# Tuning a nanobody against a DUF3846 domain-containing protein

The target, a DUF3846 domain-containing protein: MKTVKVTTDNKVSIIDVDFSDFKSIQQAIGGSFETVHTQLMADYFKNPSVIMLVDEEGLVKGLSENALGCALYGTARHGYPIVGDLIFGIVVGEDIVGPENPEAMIERLIGTFIGLKRV

The starting binder, a nanobody of 121 residues: EVKLVESGGGLVQPGGSLRLSCAASGRISSFNAVGWYRQTPGKQRDLVAGIIAQSLIIYGDSVKGRFTISRDNTKNTVYLQMNSLKPEDTAVYYCAAGRYGVFRLSEIDYWGQGTQVTVSS

The two are predicted to dock like this:
Amino acid sequence: MKTVKVTTDNKVSIIDVDFSDFKSIQQAIGGSFETVHTQLMADYFKNPSVIMLVDEEGLVKGLSENALGCALYGTARHGYPIVGDLIFGIVVGEDIVGPENPEAMIERLIGTFIGLKRV
Amino acid sequence: EVKLVESGGGLVQPGGSLRLSCAASGRISSFNAVGWYRQTPGKQRDLVAGIIAQSLIIYGDSVKGRFTISRDNTKNTVYLQMNSLKPEDTAVYYCAAGRYGVFRLSEIDYWGQGTQVTVSS
């Protein structure tokens, strides 16, 4: 499946990920992952099923902040910044799938956030 | 505690330019959202421009191409260069800082006192 990846140096790309295979997700992120969902992100995409997948150990590893991830981060009173590379997913029931139109997603992000570069 | 102080506002003719400065008493680089809002009477504050995690920039649609946000971490200052000013840019401009990379009003931790910008022929 295709999804959008955003790196800590603000590069955006469409990549192939097998969301049914956790090793495929780990390879895209560079480690074990956790899911992040916020109302801010749901409002931005006009889709409550959109999530970010991020490295669950990113802070311990000392990974750099992800500016787009921080921009879409919701209000966790004691949360840390979003760090490391991230990918987007869509929650469908108990499964995660890729966005229906990853090209539209990447174009929306680039149009909103100055400094993103498509690679 | 962080204190934000704006300067550079004033009266200017349409088509003119102004440069706003926001000096911080604490380290501005420790905030993941730093930027400028503006407010006209009777309305909510609107985001004008913001810097997220010191690298990503967002502009309001009405100011894209005319305004430029920048920062100088050694002077602990954020700037807003405003070019090609229009009467609709007339507002009180506020410097804002939040610890998260979010420009939602409820997530802003510190506000400046505001500086008036008036664009009038």
């Amino acid at each position: 499946m295709k999804t959008v990846k955003v790196t800590t140096d603000n590069k955006v790309s469409i990549i192939d990920v097998d969301f049914s295979d956790f090793k495929s997700i780990q390879q895209a992120i560079g480690g074990s992952f956790e899911t992040v969902h916020t109302q801010l992100m749901a409002d931005y995409f006009k889709n409550p099923s959109v999530i970010m997948l991020v490295d669950e150990e990113g802070l311990v590893k000392g990974l750099s902040e992800n500016a787009l991830g921080c921009a879409l981060y919701g209000t966790a009173r004691h949360g840390y910044p979003i760090v490391g590379d991230l990918i987007f997913g869509i929650v469908v029931g108990e499964d995660i799938v890729g966005p229906e139109n990853p090209e539209a997603m990447i174009e929306r992000l680039i149009g909103t956030f100055i400094g993103l570069k498509r690679v | 505690e962080v204190k934000l102080v704006e300067s550079g506002g004033g009266l200017v003719q349409p088509g003119g330019s102004l440069r706003l400065s926001c000096a911080a008493s604490g380290r501005i680089s420790s905030f993941n959202a730093v930027g400028w809002y503006r407010q006209t009477p009777g309305k909510q504050r609107d985001l004008v421009a913001g810097i997220i995690a010191q690298s990503l920039i967002i502009y309001g649609d009405s100011v894209k191409g005319r305004f430029t946000i920048s920062r100088d971490n050694t002077k602990n200052t954020v700037y807003l260069q405003m070019n090609s000013l229009k009467p609709e840019d007339t507002a009180v401009y506020y410097c804002a800082a939040g610890r998260y990379g979010v420009f939602r009003l409820s997530e802003i931790d510190y506000w400046g006192q505001g500086t008036q910008v008036t664009v009038s022929s």

Residues are numbered sequentially along each chain, not by an antibody scheme. Every structure and binding outcome described here comes from computation rather than measurement.

The site is largely nonpolar. On the target, helical Ala67, Leu68 and Ala71 lie beside the Phe113 to Leu116 loop and a strand residue, Asn10. The nanobody covers this patch with its second binding loop, CDR2. Its third loop, CDR3, reaches target Leu40, Asp43 and the loop around Thr75. Each design below is made from the best one so far, called the template, and compared with it.

## 1. S55D and G101L

Relative to the template, S55D with G101L makes the predicted interaction weaker. In the template, binder Ser55 hydrogen-bonds to target Asn10, while binder Gly101 only grazes target Cys70 and Ala71. The variant has no reliable pose, and this design alone cannot separate the added charge from the added bulk. Both swaps are dropped.

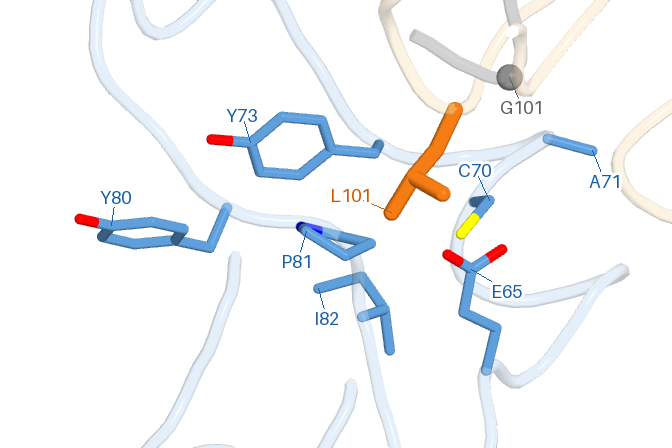
G101L laid onto the template's pose near target Cys70, Ala71 and Pro81, with the old side chain gray, the new one orange and target residues blue. Each close-up shows one of several predicted models, with close polar atoms joined by dashes; the discussion ignores those that don't recur across predictions.

## 2. S55D

With only S55D in place, the target is predicted to be engaged worse than by the template. Again the binder cannot be placed with confidence. Serine can donate a hydrogen bond, whereas charged aspartate cannot and is costly to strip of water, which may make it a poor partner for target Asn10. This swap could account for the previous loss, leaving the effect of G101L unknown. Ser55 stays.

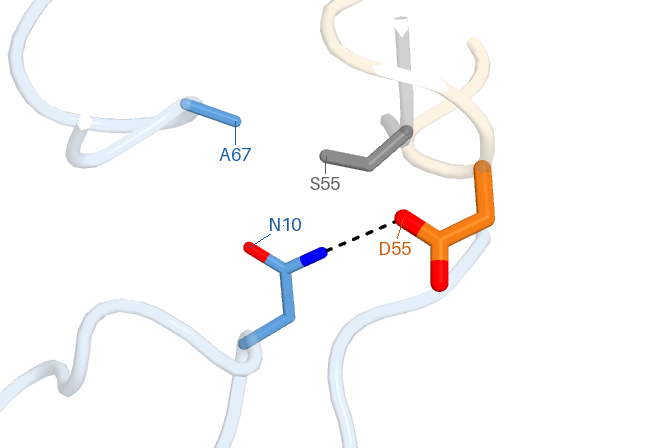
S55D beside target Asn10 and Ala67.

## 3. E107D

E107D may render the binder more potent at binding the target, according to the prediction. Binder Glu107, in CDR3, rests against target Thr75 and hydrogen-bonds to it. Aspartate keeps the charge but is one methylene shorter, and only brushes target Gly74 and Ala76.

The pose also shifts. Binder Phe103 settles against target Ala71 and Phe113, while binder Ile52 leaves target Phe113 and binder Val102 leaves target Leu40. The gain may therefore come from reseating the nanobody rather than from the aspartate's own contacts. This design becomes the template.

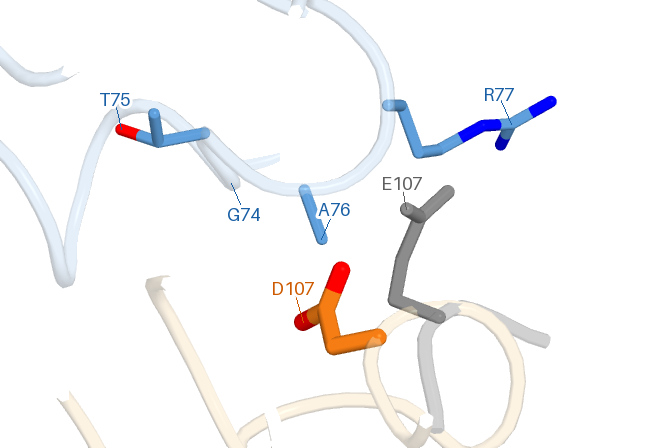
E107D beside target Gly74, Thr75, Ala76 and Arg77.

## 4. D107H

D107H, when placed in the template, shifts predicted binding very unfavorably. Binder Asp107 has only glancing contact with target Gly74 and Ala76, yet histidine leaves no dependable pose. The contacts do not explain so large a loss, though a small acid may suit the neighborhood of target Arg77 better than a mostly neutral ring. Asp107 is retained.

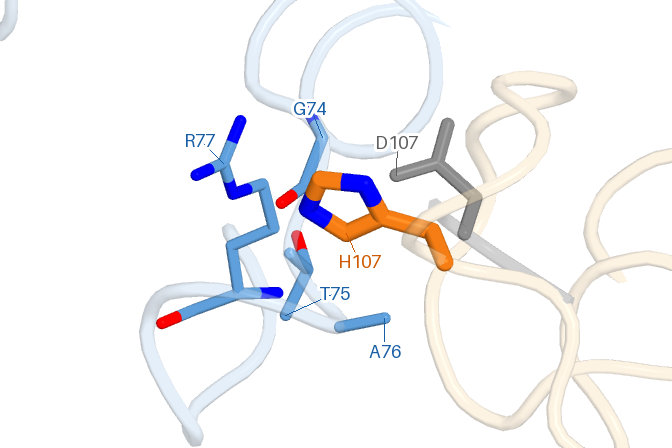
D107H laid onto the template's pose, with target Gly74 through Arg77.

## 5. S55K and Y100N

Once S55K and Y100N are introduced, the nanobody is expected to become a much weaker binder. Lysine replaces the binder's small hydrogen-bonding partner for target Asn10 with a long, charged chain. Asparagine removes the ring of binder Tyr100, a residue that lies against target Thr75, Ala76 and Pro81. No convincing pose emerges, and either swap could be responsible. Neither is kept.

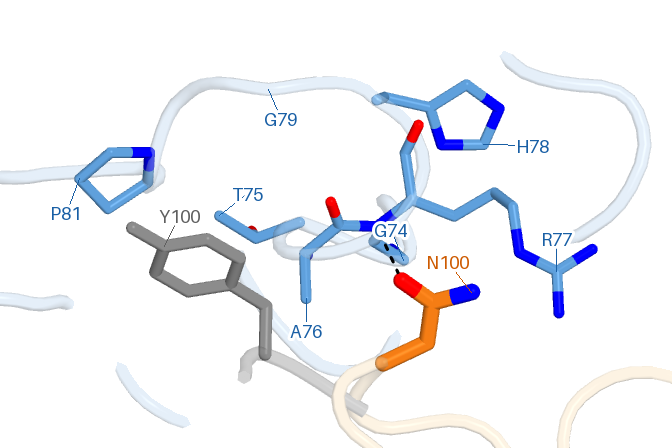
Y100N beside target Thr75, Ala76 and Pro81.

## 6. I58V

The I58V swap seems to hurt predicted binding. Binder Ile58 sits against target Thr112, whereas valine, one carbon smaller, meets target Phe113 instead. Binder Ile52 regains target Phe113, but binder Tyr59, Tyr100 and Phe103 lose their packing with target Ile114, Thr75 and Ala71, respectively. The longer side chain may help hold both loops in register, and Ile58 stays.

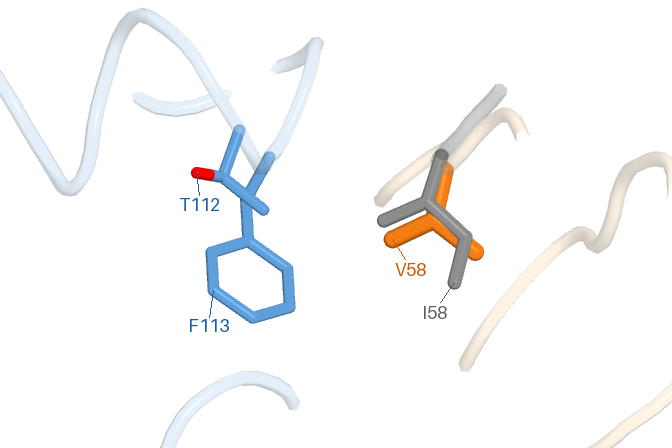
I58V beside target Thr112 and Phe113.

## 7. F31G and G101T

Relative to the template, F31G with G101T makes the modelled interaction stronger. Binder Phe31, in CDR1, has no lasting contact with the target, and the glycine replacing it just reaches target Glu65. Binder Gly101 also lacks a steady partner, whereas threonine nestles against target Cys70 and Ala71. Binder Ile52 meanwhile loses target Ala71.

The new packing is a tempting explanation, but this comparison cannot assign credit to either swap. Both enter the template.

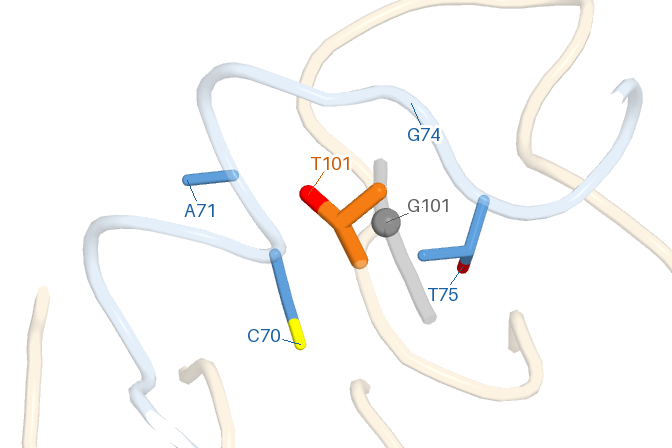
G101T beside target Cys70, Ala71, Gly74 and Thr75.

## 8. F103Q

With F103Q in place, the target is predicted to be engaged far worse than by the template. Binder Phe103 leans on target Leu40 in the current template, and the glutamine variant finds no reliable pose. A polar amide probably cannot replace a hydrophobic group on this nonpolar surface. The swap is discarded.

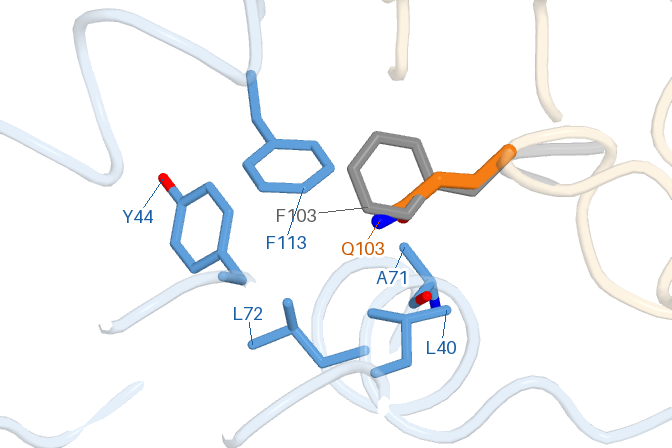
F103Q laid onto the template's pose, with target Leu40, Tyr44, Ala71 and Phe113.

## 9. T101G

T101G may leave the binder about equally potent at binding the target, as modelled. Restoring glycine removes the packing against target Cys70 and Ala71, while binder Ile52 recovers target Ala71 and Phe113, perhaps in compensation.

This design differs from design 3 only by F31G, which suggests that F31G supplies much of the gain in design 7. Its faint contact does not explain why. The template keeps Thr101.

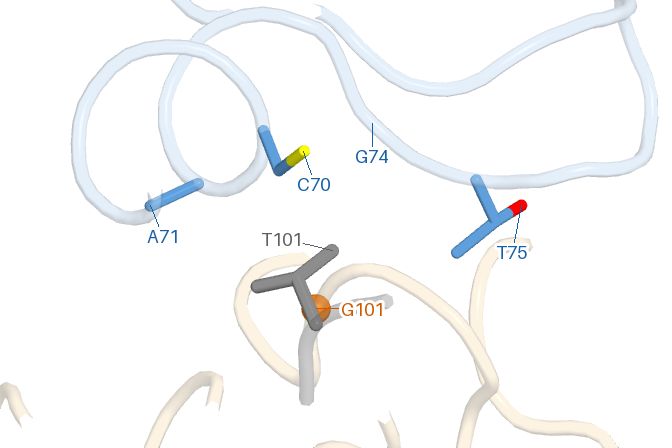
T101G beside target Cys70, Ala71, Gly74 and Thr75.

## 10. Y59S

Y59S, when placed in the template, shifts computed binding unfavorably. Binder Tyr59 lies against target Ile114, but serine makes no steady contact, presumably because it is too short to cover that nonpolar side chain. Binder Thr101 also loses target Cys70. Tyr59 is retained.

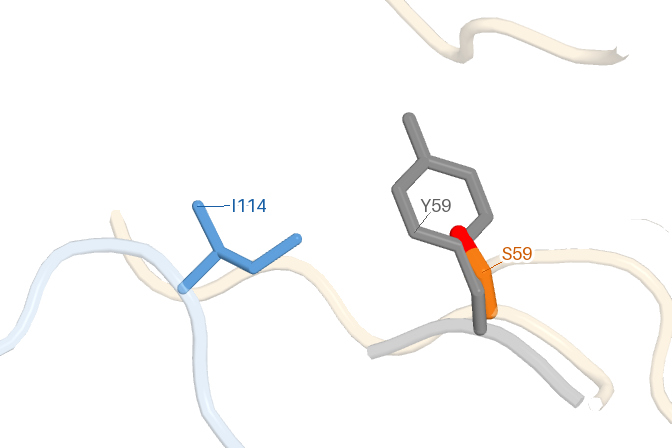
Y59S beside target Ile114.

## 11. L56N

Once L56N is introduced, the nanobody is predicted to become a far weaker binder. Binder Leu56 fills a pocket lined by target Asn10, Ala67, Leu68, Phe113, Gly115 and Leu116. Asparagine is similar in size but polar, and the variant cannot be placed reliably. Burying an amide among mostly nonpolar groups is the likely cost, and Leu56 stays.

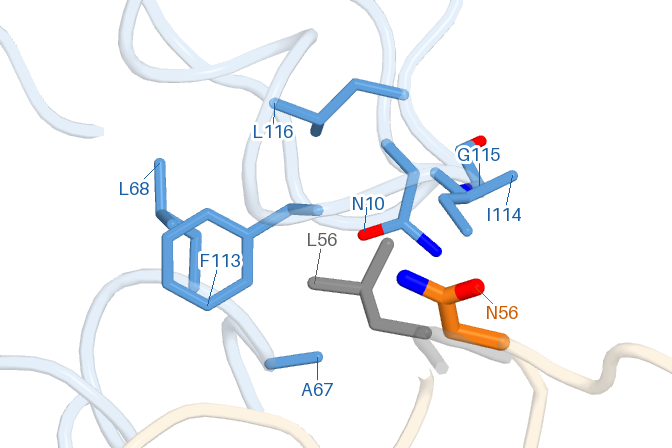
L56N among target Asn10, Ala67, Leu68, Phe113 and Leu116.

## 12. F103L

The F103L swap seems to help predicted binding. Where binder Phe103 meets target Leu40, leucine tucks against target Ala71 and Phe113. Binder Ile52 regains target Ala71, although binder Ile58 loses target Phe113 and binder Thr101 loses target Cys70. Read alongside F103Q, this suggests that the position needs a hydrophobic group and accommodates a smaller, branched one better than a flat ring. Leu103 joins the template.

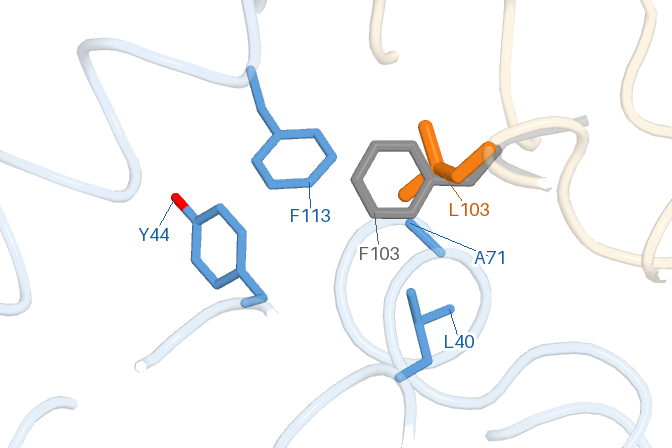
F103L among target Leu40, Tyr44, Ala71 and Phe113.

## 13. L56F

Relative to the template, L56F makes the computed interaction far weaker. Phenylalanine preserves the hydrophobic character of binder Leu56, yet no trustworthy pose results. The pocket between target Leu68, Phe113 and Leu116 probably lacks room for the ring. Together with L56N, this points to a need for both nonpolar chemistry and a matching shape. The template is unchanged.

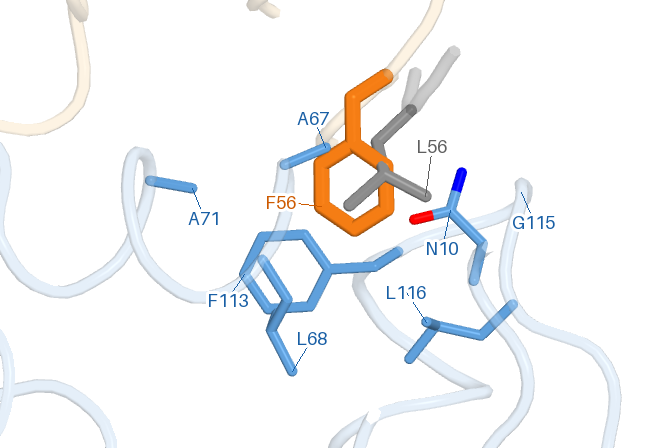
L56F among target Asn10, Leu68, Ala71, Phe113 and Leu116.

## 14. V102F

With V102F in place, the target is predicted to be engaged better than by the template. Neither valine nor phenylalanine at binder position 102 touches the target consistently. The new contacts arise elsewhere: binder Ile52 and Ile58 both meet target Phe113, and binder Thr101 reaches target Leu40. The ring may act indirectly by influencing the shape of CDR3, though the contacts do not establish this. Phe102 is carried forward.

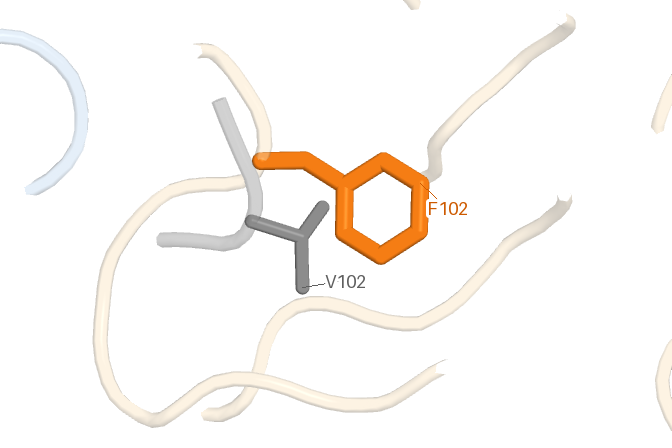
V102F, with no target residue close enough to be drawn.

## 15. L56Y and D107L

L56Y with D107L may render the binder far less potent at binding the target, by prediction. Tyrosine puts a large ring and a hydroxyl where binder Leu56 fills its pocket. Leucine cannot make the side-chain hydrogen bond that binder Asp107 now forms with target Thr75. The variant has no dependable pose, and designs 4 and 13 make both swaps suspect. Neither is kept.

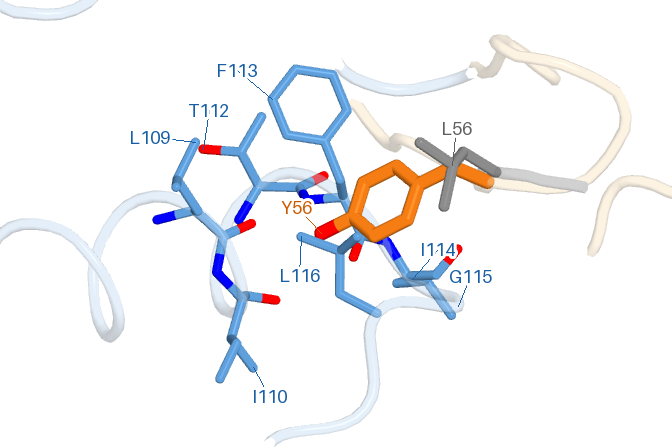
L56Y laid onto the template's pose, with target Phe113, Ile114, Gly115 and Leu116.

## 16. Y59E

Y59E, when placed in the template, shifts predicted binding very unfavorably. Glutamate still lies against target Ile114, as binder Tyr59 does, so lost contact is not the explanation. Holding a charge against a nonpolar side chain may cost more than leaving it uncovered, which would fit the smaller loss with serine. Tyr59 stays.

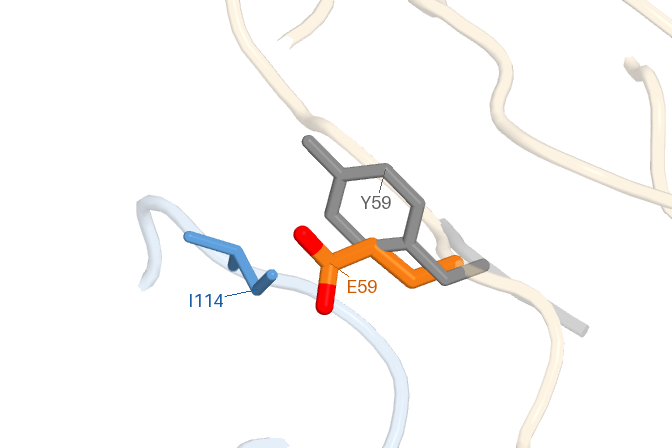
Y59E beside target Ile114.

## The resulting nanobody

The best overall is design 14, which carries F31G, G101T, V102F, F103L and E107D. It is predicted to bind far better than the starting nanobody, and its interface is modelled with confidence.

Its sequence: EVKLVESGGGLVQPGGSLRLSCAASGRISSGNAVGWYRQTPGKQRDLVAGIIAQSLIIYGDSVKGRFTISRDNTKNTVYLQMNSLKPEDTAVYYCAAGRYTFLRLSDIDYWGQGTQVTVSS

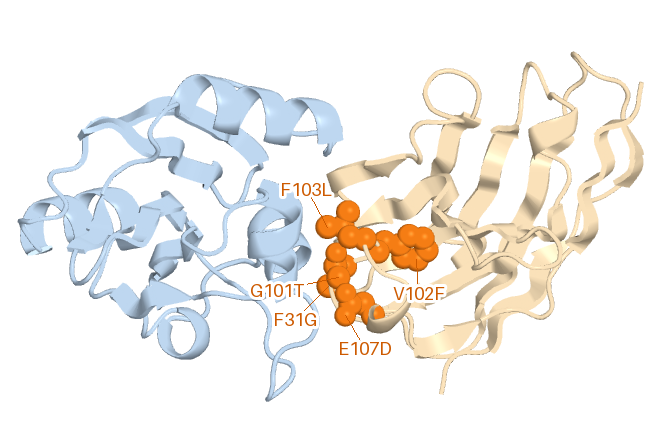
The whole final complex, with the target pale blue, the binder pale orange and the side chains that differ from the start as orange spheres.

## What this target wants from a binder

The predictions favor a closely fitted, largely hydrophobic CDR2. Binder Leu56 fills the central pocket, Ile52 and Ile58 meet target Phe113, and binder Tyr59 covers target Ile114. Hydrogen bonds frame this patch, from binder Ser55 to target Asn10, between the backbones of binder Ile57 and target Ile114, and from binder Lys64 to the backbone of target Gly111.

In CDR3, they favor leucine at 103, which ends up against target Leu40, and a short acid at 107, beside target Thr75. Binder Tyr100 lies along target Gly79 to Pro81 and hydrogen-bonds to that backbone, although no design tests it alone. Position 101 accepts threonine or glycine. Phenylalanine at 102 and probably glycine at 31 help despite little or no direct contact.

The predictions disfavor an amide or an aromatic ring at binder position 56, aspartate at 55, a shorter chain at 58, serine or especially glutamate at 59, glutamine at 103 and histidine at 107. Overall, they favor preserving CDR2 and refining the loops around it.